The target was a MoaD/ThiS family protein from Bacteroidota.

Target sequence: MKIHVYARLKDYFQPEFEVAGEHVRNTDELKALLLTLNDKAGEILSSCRFAVEEGFIDNEFKLNEYDTVVIIPPSSGG

Starting nanobody, numbered sequentially along the chain: QVQLQESGGGLVQAGGSLRLSCAASGSTDSIDLMGWYRQAPGKEREFVAGILTSGFTHYADSVKGRFTISRDNDTVYLQMNSLKPEDTAVYYCAANTDPDFEDEESYDYWGQGTQVTVSS

All structures and effects on binding were computed, not measured.

Thr28Ile+Ser54Leu+Thr97Ser gave higher predicted affinity than the starting nanobody. In CDR2, Leu54 gave up the serine's hydrogen bond to target Tyr6 but kept the backbone one, and now lay against that ring as well as target His4. Binder Thr53 also lost its hydrogen bond to Tyr6, while binder Asp32 gained one to the backbone of target Ala7, and binder Phe56 and His58 picked up target Val70 and Phe56, respectively. Positions 28 and 97 made no lasting contact before or after, so leucine's nonpolar surface was the likeliest cause, though it was not tested alone. This variant became the reference.

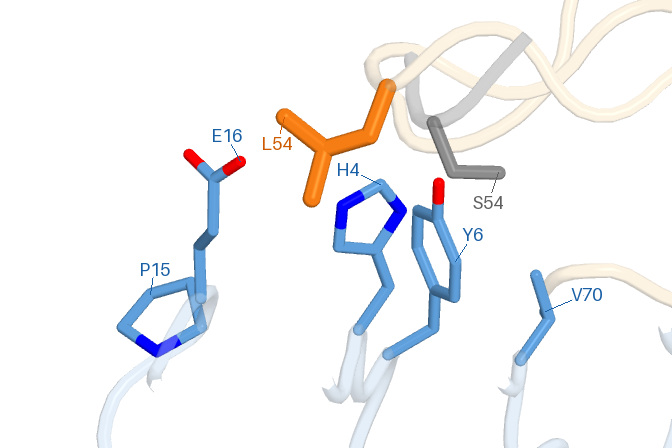
Ser54Leu beside target His4 and Tyr6, with the old side chain gray, the new one orange and target residues blue. Only one of the repeated predictions is pictured each time, with dashes for its possible hydrogen bonds; the description keeps to bonds found in a majority of the models.

With Leu54Thr+Pro99Ile, predicted affinity was far lower, and the nanobody could not be placed reliably on the target. Pro99 in CDR3 had rested against target Tyr6, Ala7 and Ile72, so both substitutions altered the surroundings of Tyr6. Either could have been responsible.

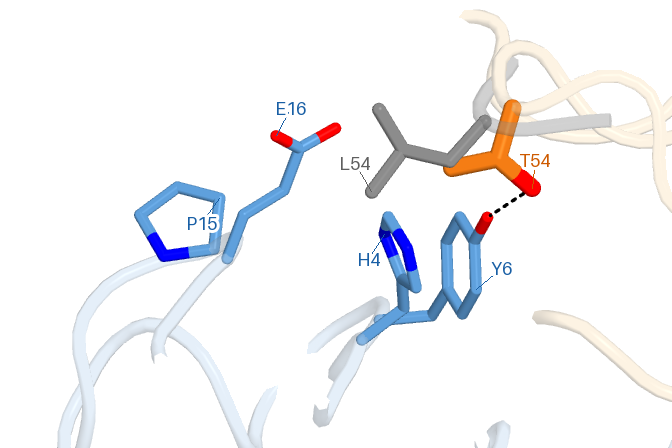
Leu54Thr near target His4, Tyr6, Pro15 and Glu16.

Gly55Ser+Asp100Arg+Phe101Met was predicted to be very harmful, leaving no dependable model of the complex. Binder Gly55 and Asp100 had only grazed target Tyr6 and Ser75, respectively, while Phe101 lay against target Phe56. Losing that aromatic pairing or reversing a CDR3 charge may have mattered.

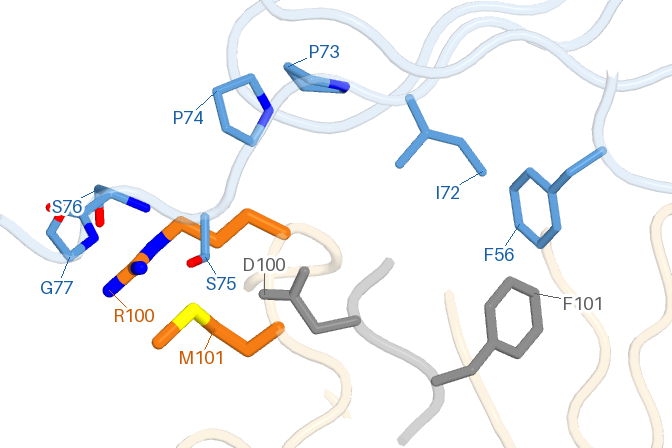
Asp100Arg+Phe101Met overlaid on the reference pose, near target Phe56 and Ser75.

Leu52Phe+Pro99Leu sharply lowered predicted affinity, and the binding mode became uncertain. Both original residues had touched target Tyr6 and Ile72. The replacements were still hydrophobic, which suggested that their extra bulk crowded this shared patch.

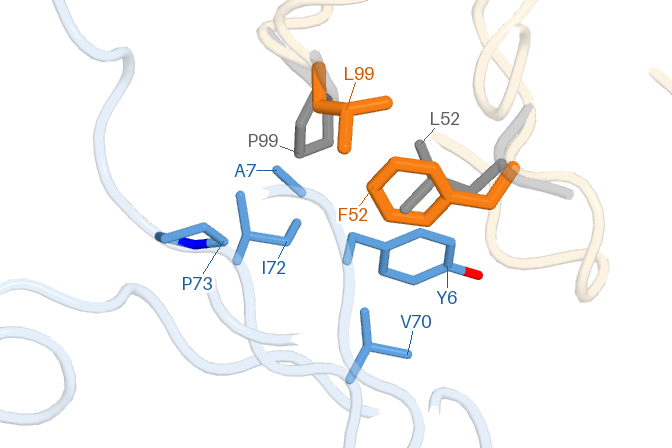
Leu52Phe+Pro99Leu overlaid on the reference pose, near target Tyr6, Ala7 and Ile72.

For Leu54Asp+Asp98Gly+Asp100Ser, predicted affinity was much lower, with no convincing placement. The two CDR3 aspartates had made only glancing contacts, whereas Leu54 had covered target His4 and Tyr6. A carboxylate is costly to bury against rings, and Gly98 may also have loosened its loop.

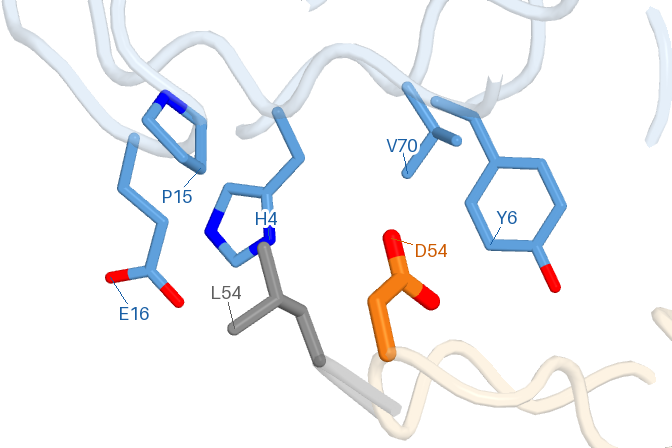
Leu54Asp beside target His4, Tyr6 and Val70.

Pro99Val alone was predicted to be helpful. Valine kept the proline's contacts with target Tyr6, Ala7 and Ile72 and also reached Pro73, while binder Asp98 gained a hydrogen bond to the backbone of target Ser76. A compact nonpolar side chain apparently suited this spot, and removing the proline ring may have let CDR3 adjust. Val99 was carried into the reference.

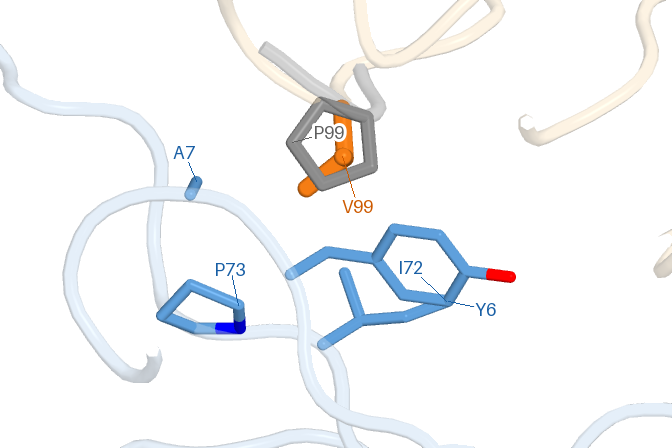
Pro99Val among target Tyr6, Ala7, Ile72 and Pro73.

Val99Tyr brought predicted affinity far below the new reference and yielded no trustworthy complex. As a single substitution, it showed that the position itself was sensitive. The space that valine occupied between target Tyr6, Ala7, Ile72 and Pro73 was probably too tight for a phenol ring.

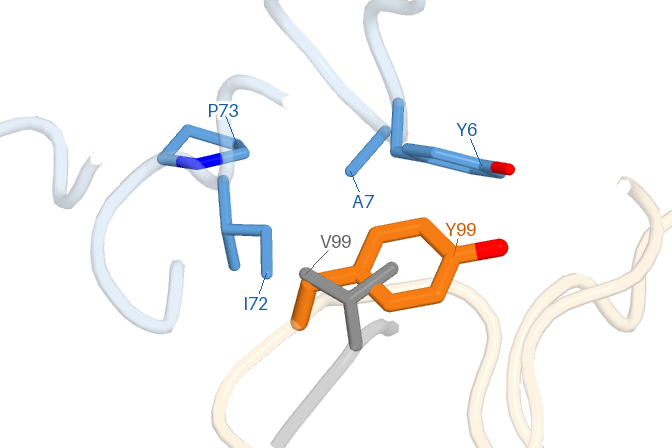
Val99Tyr with target Tyr6, Ala7, Ile72 and Pro73.

Val99Ala+Asp100Gln made predicted affinity much higher. Of the valine's partners, Ala99 kept only target Tyr6, and binder Asp98 lost its hydrogen bond to target Ser76. Gln100, however, retained the aspartate's contact with target Ser75 and added a hydrogen bond to the backbone of Pro73. Glutamine is longer than aspartate and, unlike it, can donate to a backbone carbonyl. Alanine may have made room for that approach, but the two effects were not separated. Both substitutions entered the reference.

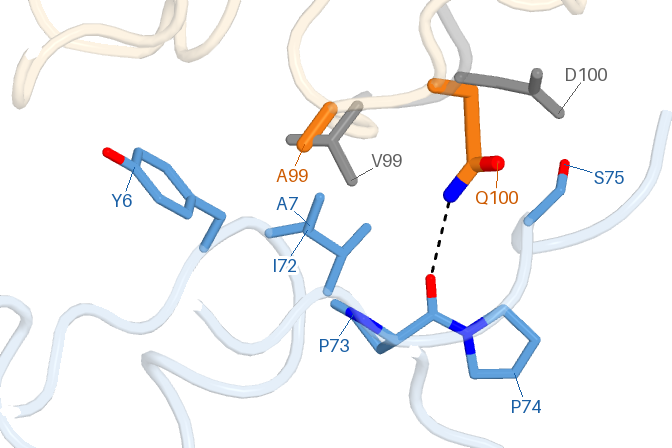
Val99Ala+Asp100Gln alongside target Tyr6, Pro73 and Ser75.

Asp32Trp+Phe56Val was predicted to be severely harmful, and no reliable pose emerged. Asp32 in CDR1 had touched target Tyr6, hydrogen bonded to the Ala7 backbone and formed a salt bridge with Lys10. Binder Phe56 had spread across target Ala51, Gly55, Phe56 and Val70. Tryptophan lacks the charge and valine the reach, so two anchors were plausibly lost together.

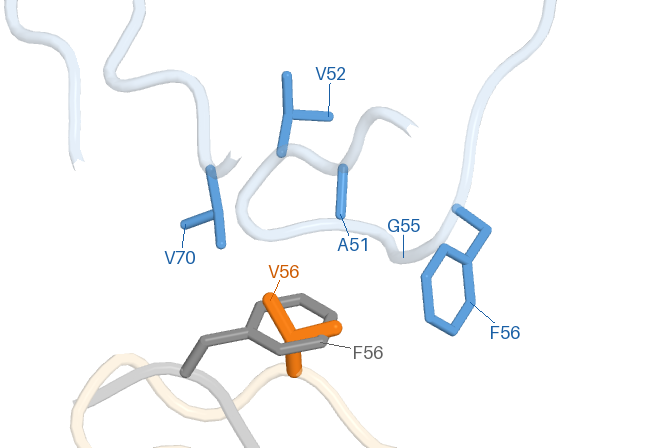
Binder Phe56Val facing target Ala51, Gly55, Phe56 and Val70.

Glu104Pro was predicted to be harmless, leaving affinity about the same. Neither residue at this CDR3 position made steady contact with the target, which probably explained why such a drastic chemical change was tolerated. The reference kept Glu104.

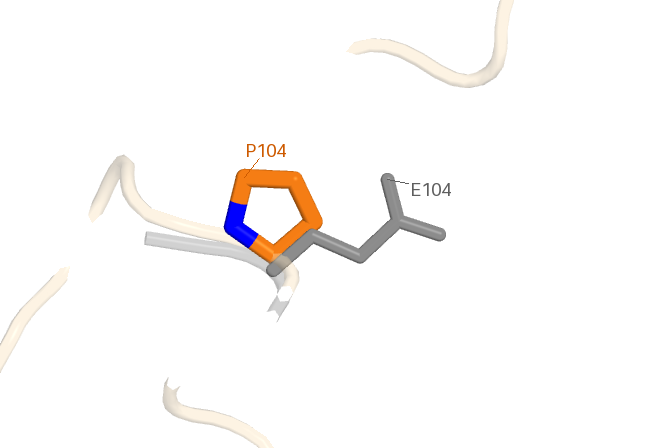
Glu104Pro, with no target residue close enough to draw.

After Leu52Ile+Ala99Phe+Gln100Thr, predicted affinity was far lower and the interface could not be modelled with confidence. Phenylalanine put a large ring where alanine had met target Tyr6, recalling the tyrosine tried there. Threonine was probably too short to reproduce the glutamine's bond to target Pro73, and isoleucine changed the branching next to target Tyr6 and Ile72.

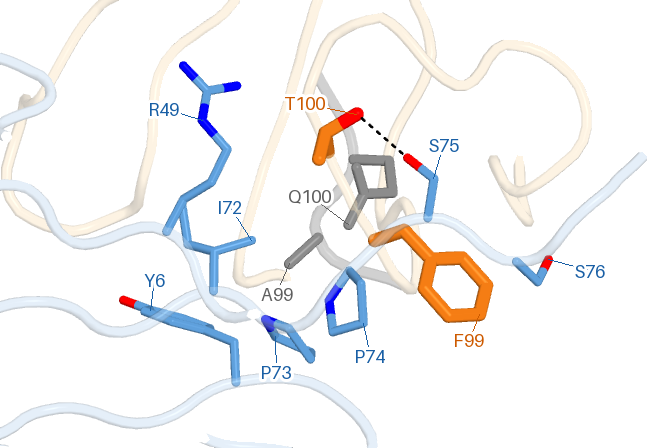
Ala99Phe+Gln100Thr near target Tyr6, Ile72, Pro73 and Ser75.

The pair Leu54Ile+Phe56Tyr was predicted to be very harmful, with no well-defined complex. Both changes were conservative, but isoleucine branches closer to the backbone that bonded to target Tyr6, and tyrosine brought a hydroxyl toward the nonpolar patch at target Ala51 and Val70. The earlier contacts did not fully explain so large a loss.

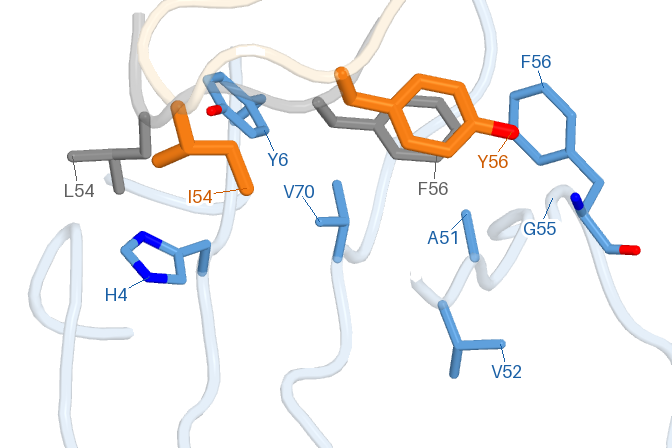
Leu54Ile+Phe56Tyr on the binder, with target His4, Tyr6, Ala51 and Phe56.

Ser97Met+Phe101Tyr also led to much lower predicted affinity and an unresolved binding mode. Ser97 had only brushed target Ala7, so there may have been little room for methionine. Alternatively, a hydroxyl on ring 101 may have disturbed its fit against target Phe56.

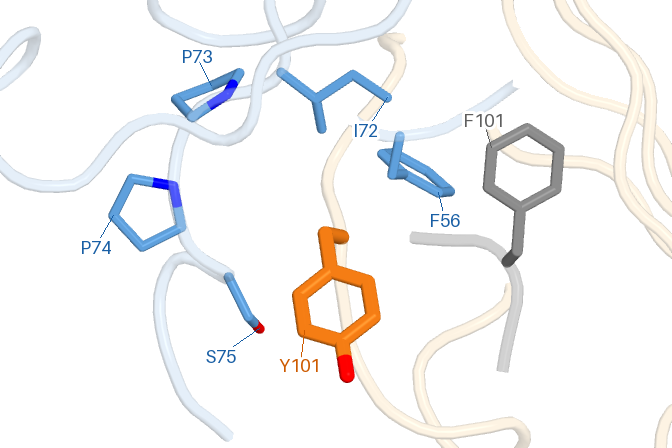
Phe101Tyr overlaid on the reference pose, near target Phe56, Ile72 and Pro74.

Leu54Pro by itself greatly lowered predicted affinity. Proline still touched target His4 but lost both the packing and the backbone hydrogen bond with Tyr6, and a new backbone bond from binder Thr53 to that tyrosine did not compensate. Proline's short reach, restricted backbone and missing amide hydrogen were all plausible causes.

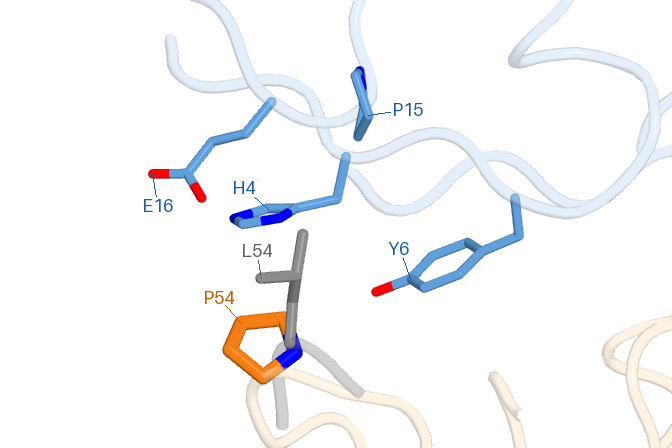
Leu54Pro next to target His4 and Tyr6.

Leu54Val+Ser97Pro+Asp98His was predicted to be strongly harmful and gave no credible placement. Valine offered less reach than leucine toward target His4 and Tyr6. Binder Ser97 and Asp98 had only skimmed the target, both near Ala7, so any harm from replacing them may have come through the shape of CDR3.

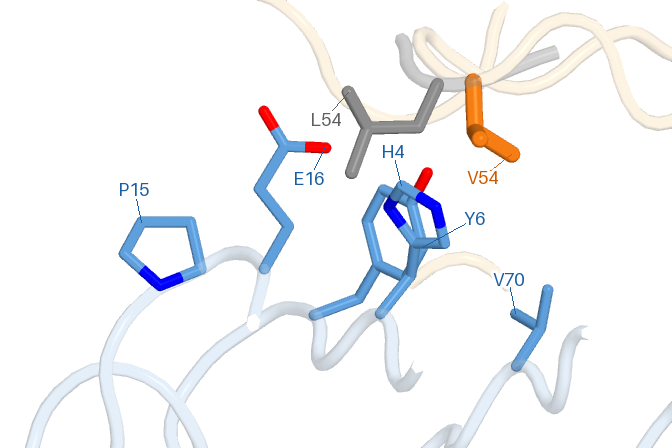
Leu54Val near target His4, Tyr6 and Val70.

With Gly55Leu+Asp103Asn, predicted affinity fell steeply and the pose was left in doubt. Binder Gly55 had sat at the edge of target Tyr6, where a leucine could have crowded the interface or strained the CDR2 turn. Asp103 had hydrogen bonded to target Ser75, and a neutral amide might have done so less well.

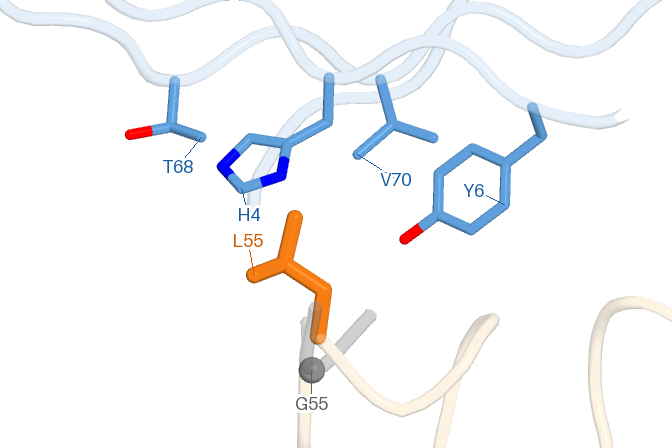
Binder Gly55Leu beside target His4, Tyr6, Thr68 and Val70.

Gly55Arg+Phe56Asp+Ala99Val had far lower predicted affinity, again without a dependable structure. Valine had been accommodated at position 99 earlier, so suspicion fell on the two new CDR2 charges, especially the aspartate replacing the ring that covered target Ala51, Gly55, Phe56 and Val70.

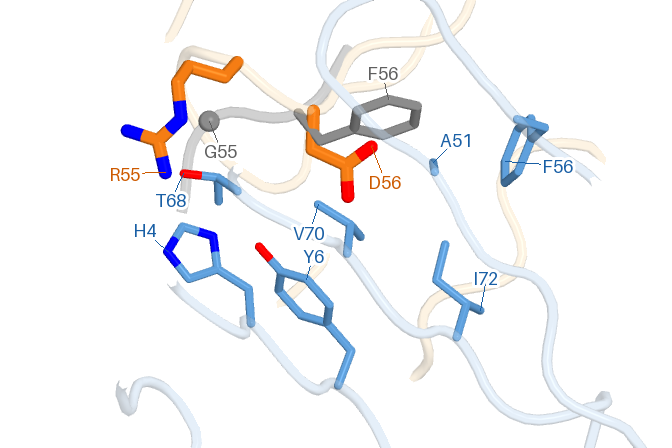
Binder Gly55Arg+Phe56Asp overlaid on the reference pose, near target Tyr6, Ala51, Phe56 and Val70.

Asp32Gly+Leu52Gln+Gly55Asp was predicted to be highly harmful, and no clear binding mode remained. It removed the charge that paired with target Lys10, made the residue against target Tyr6 and Ile72 polar, and put an acid in the CDR2 turn. Any of these could have contributed.

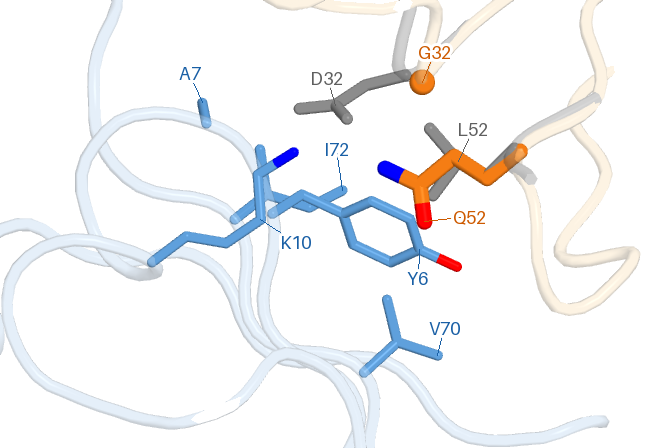
Asp32Gly+Leu52Gln with target Tyr6, Ala7, Lys10 and Ile72.

The best design overall was Thr28Ile+Ser54Leu+Thr97Ser+Pro99Ala+Asp100Gln, with a confidently modelled interface and much higher predicted affinity than the start.

Its sequence: QVQLQESGGGLVQAGGSLRLSCAASGSIDSIDLMGWYRQAPGKEREFVAGILTLGFTHYADSVKGRFTISRDNDTVYLQMNSLKPEDTAVYYCAANSDAQFEDEESYDYWGQGTQVTVSS

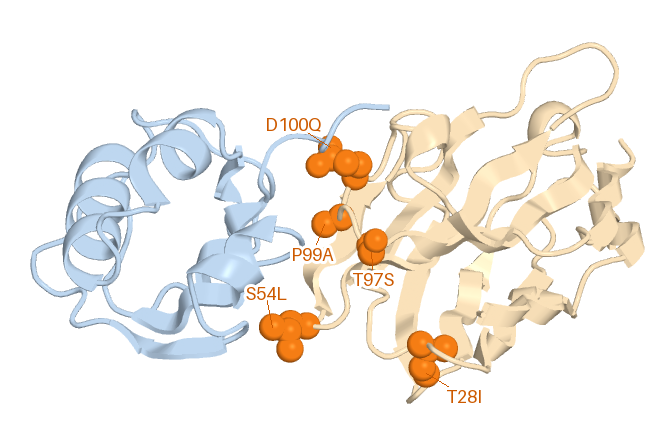
The whole final complex, with the target pale blue, the binder pale orange and side chains that differ from the start as orange spheres.

The predictions favored a binder that surrounded target Tyr6 with nonpolar side chains of the appropriate size: leucines at 52 and 54, and a compact alanine or valine at 99. They also favored keeping binder Phe56 on the patch around target Ala51 and Val70, with His58 and Phe101 joining it against target Phe56. The preferred polar contacts ran from binder Asp32 to target Lys10 and the Ala7 backbone, from Gln100 to the target Pro73 backbone, and from Asp103 to target Ser75.

The clearest things to avoid were proline at binder position 54 and tyrosine at 99, each tested alone. Other bulky residues at 99, replacements for Gly55, and changes to the interface leucines, phenylalanines or polar anchors were also disfavored, but only in combinations, so their individual costs remained uncertain.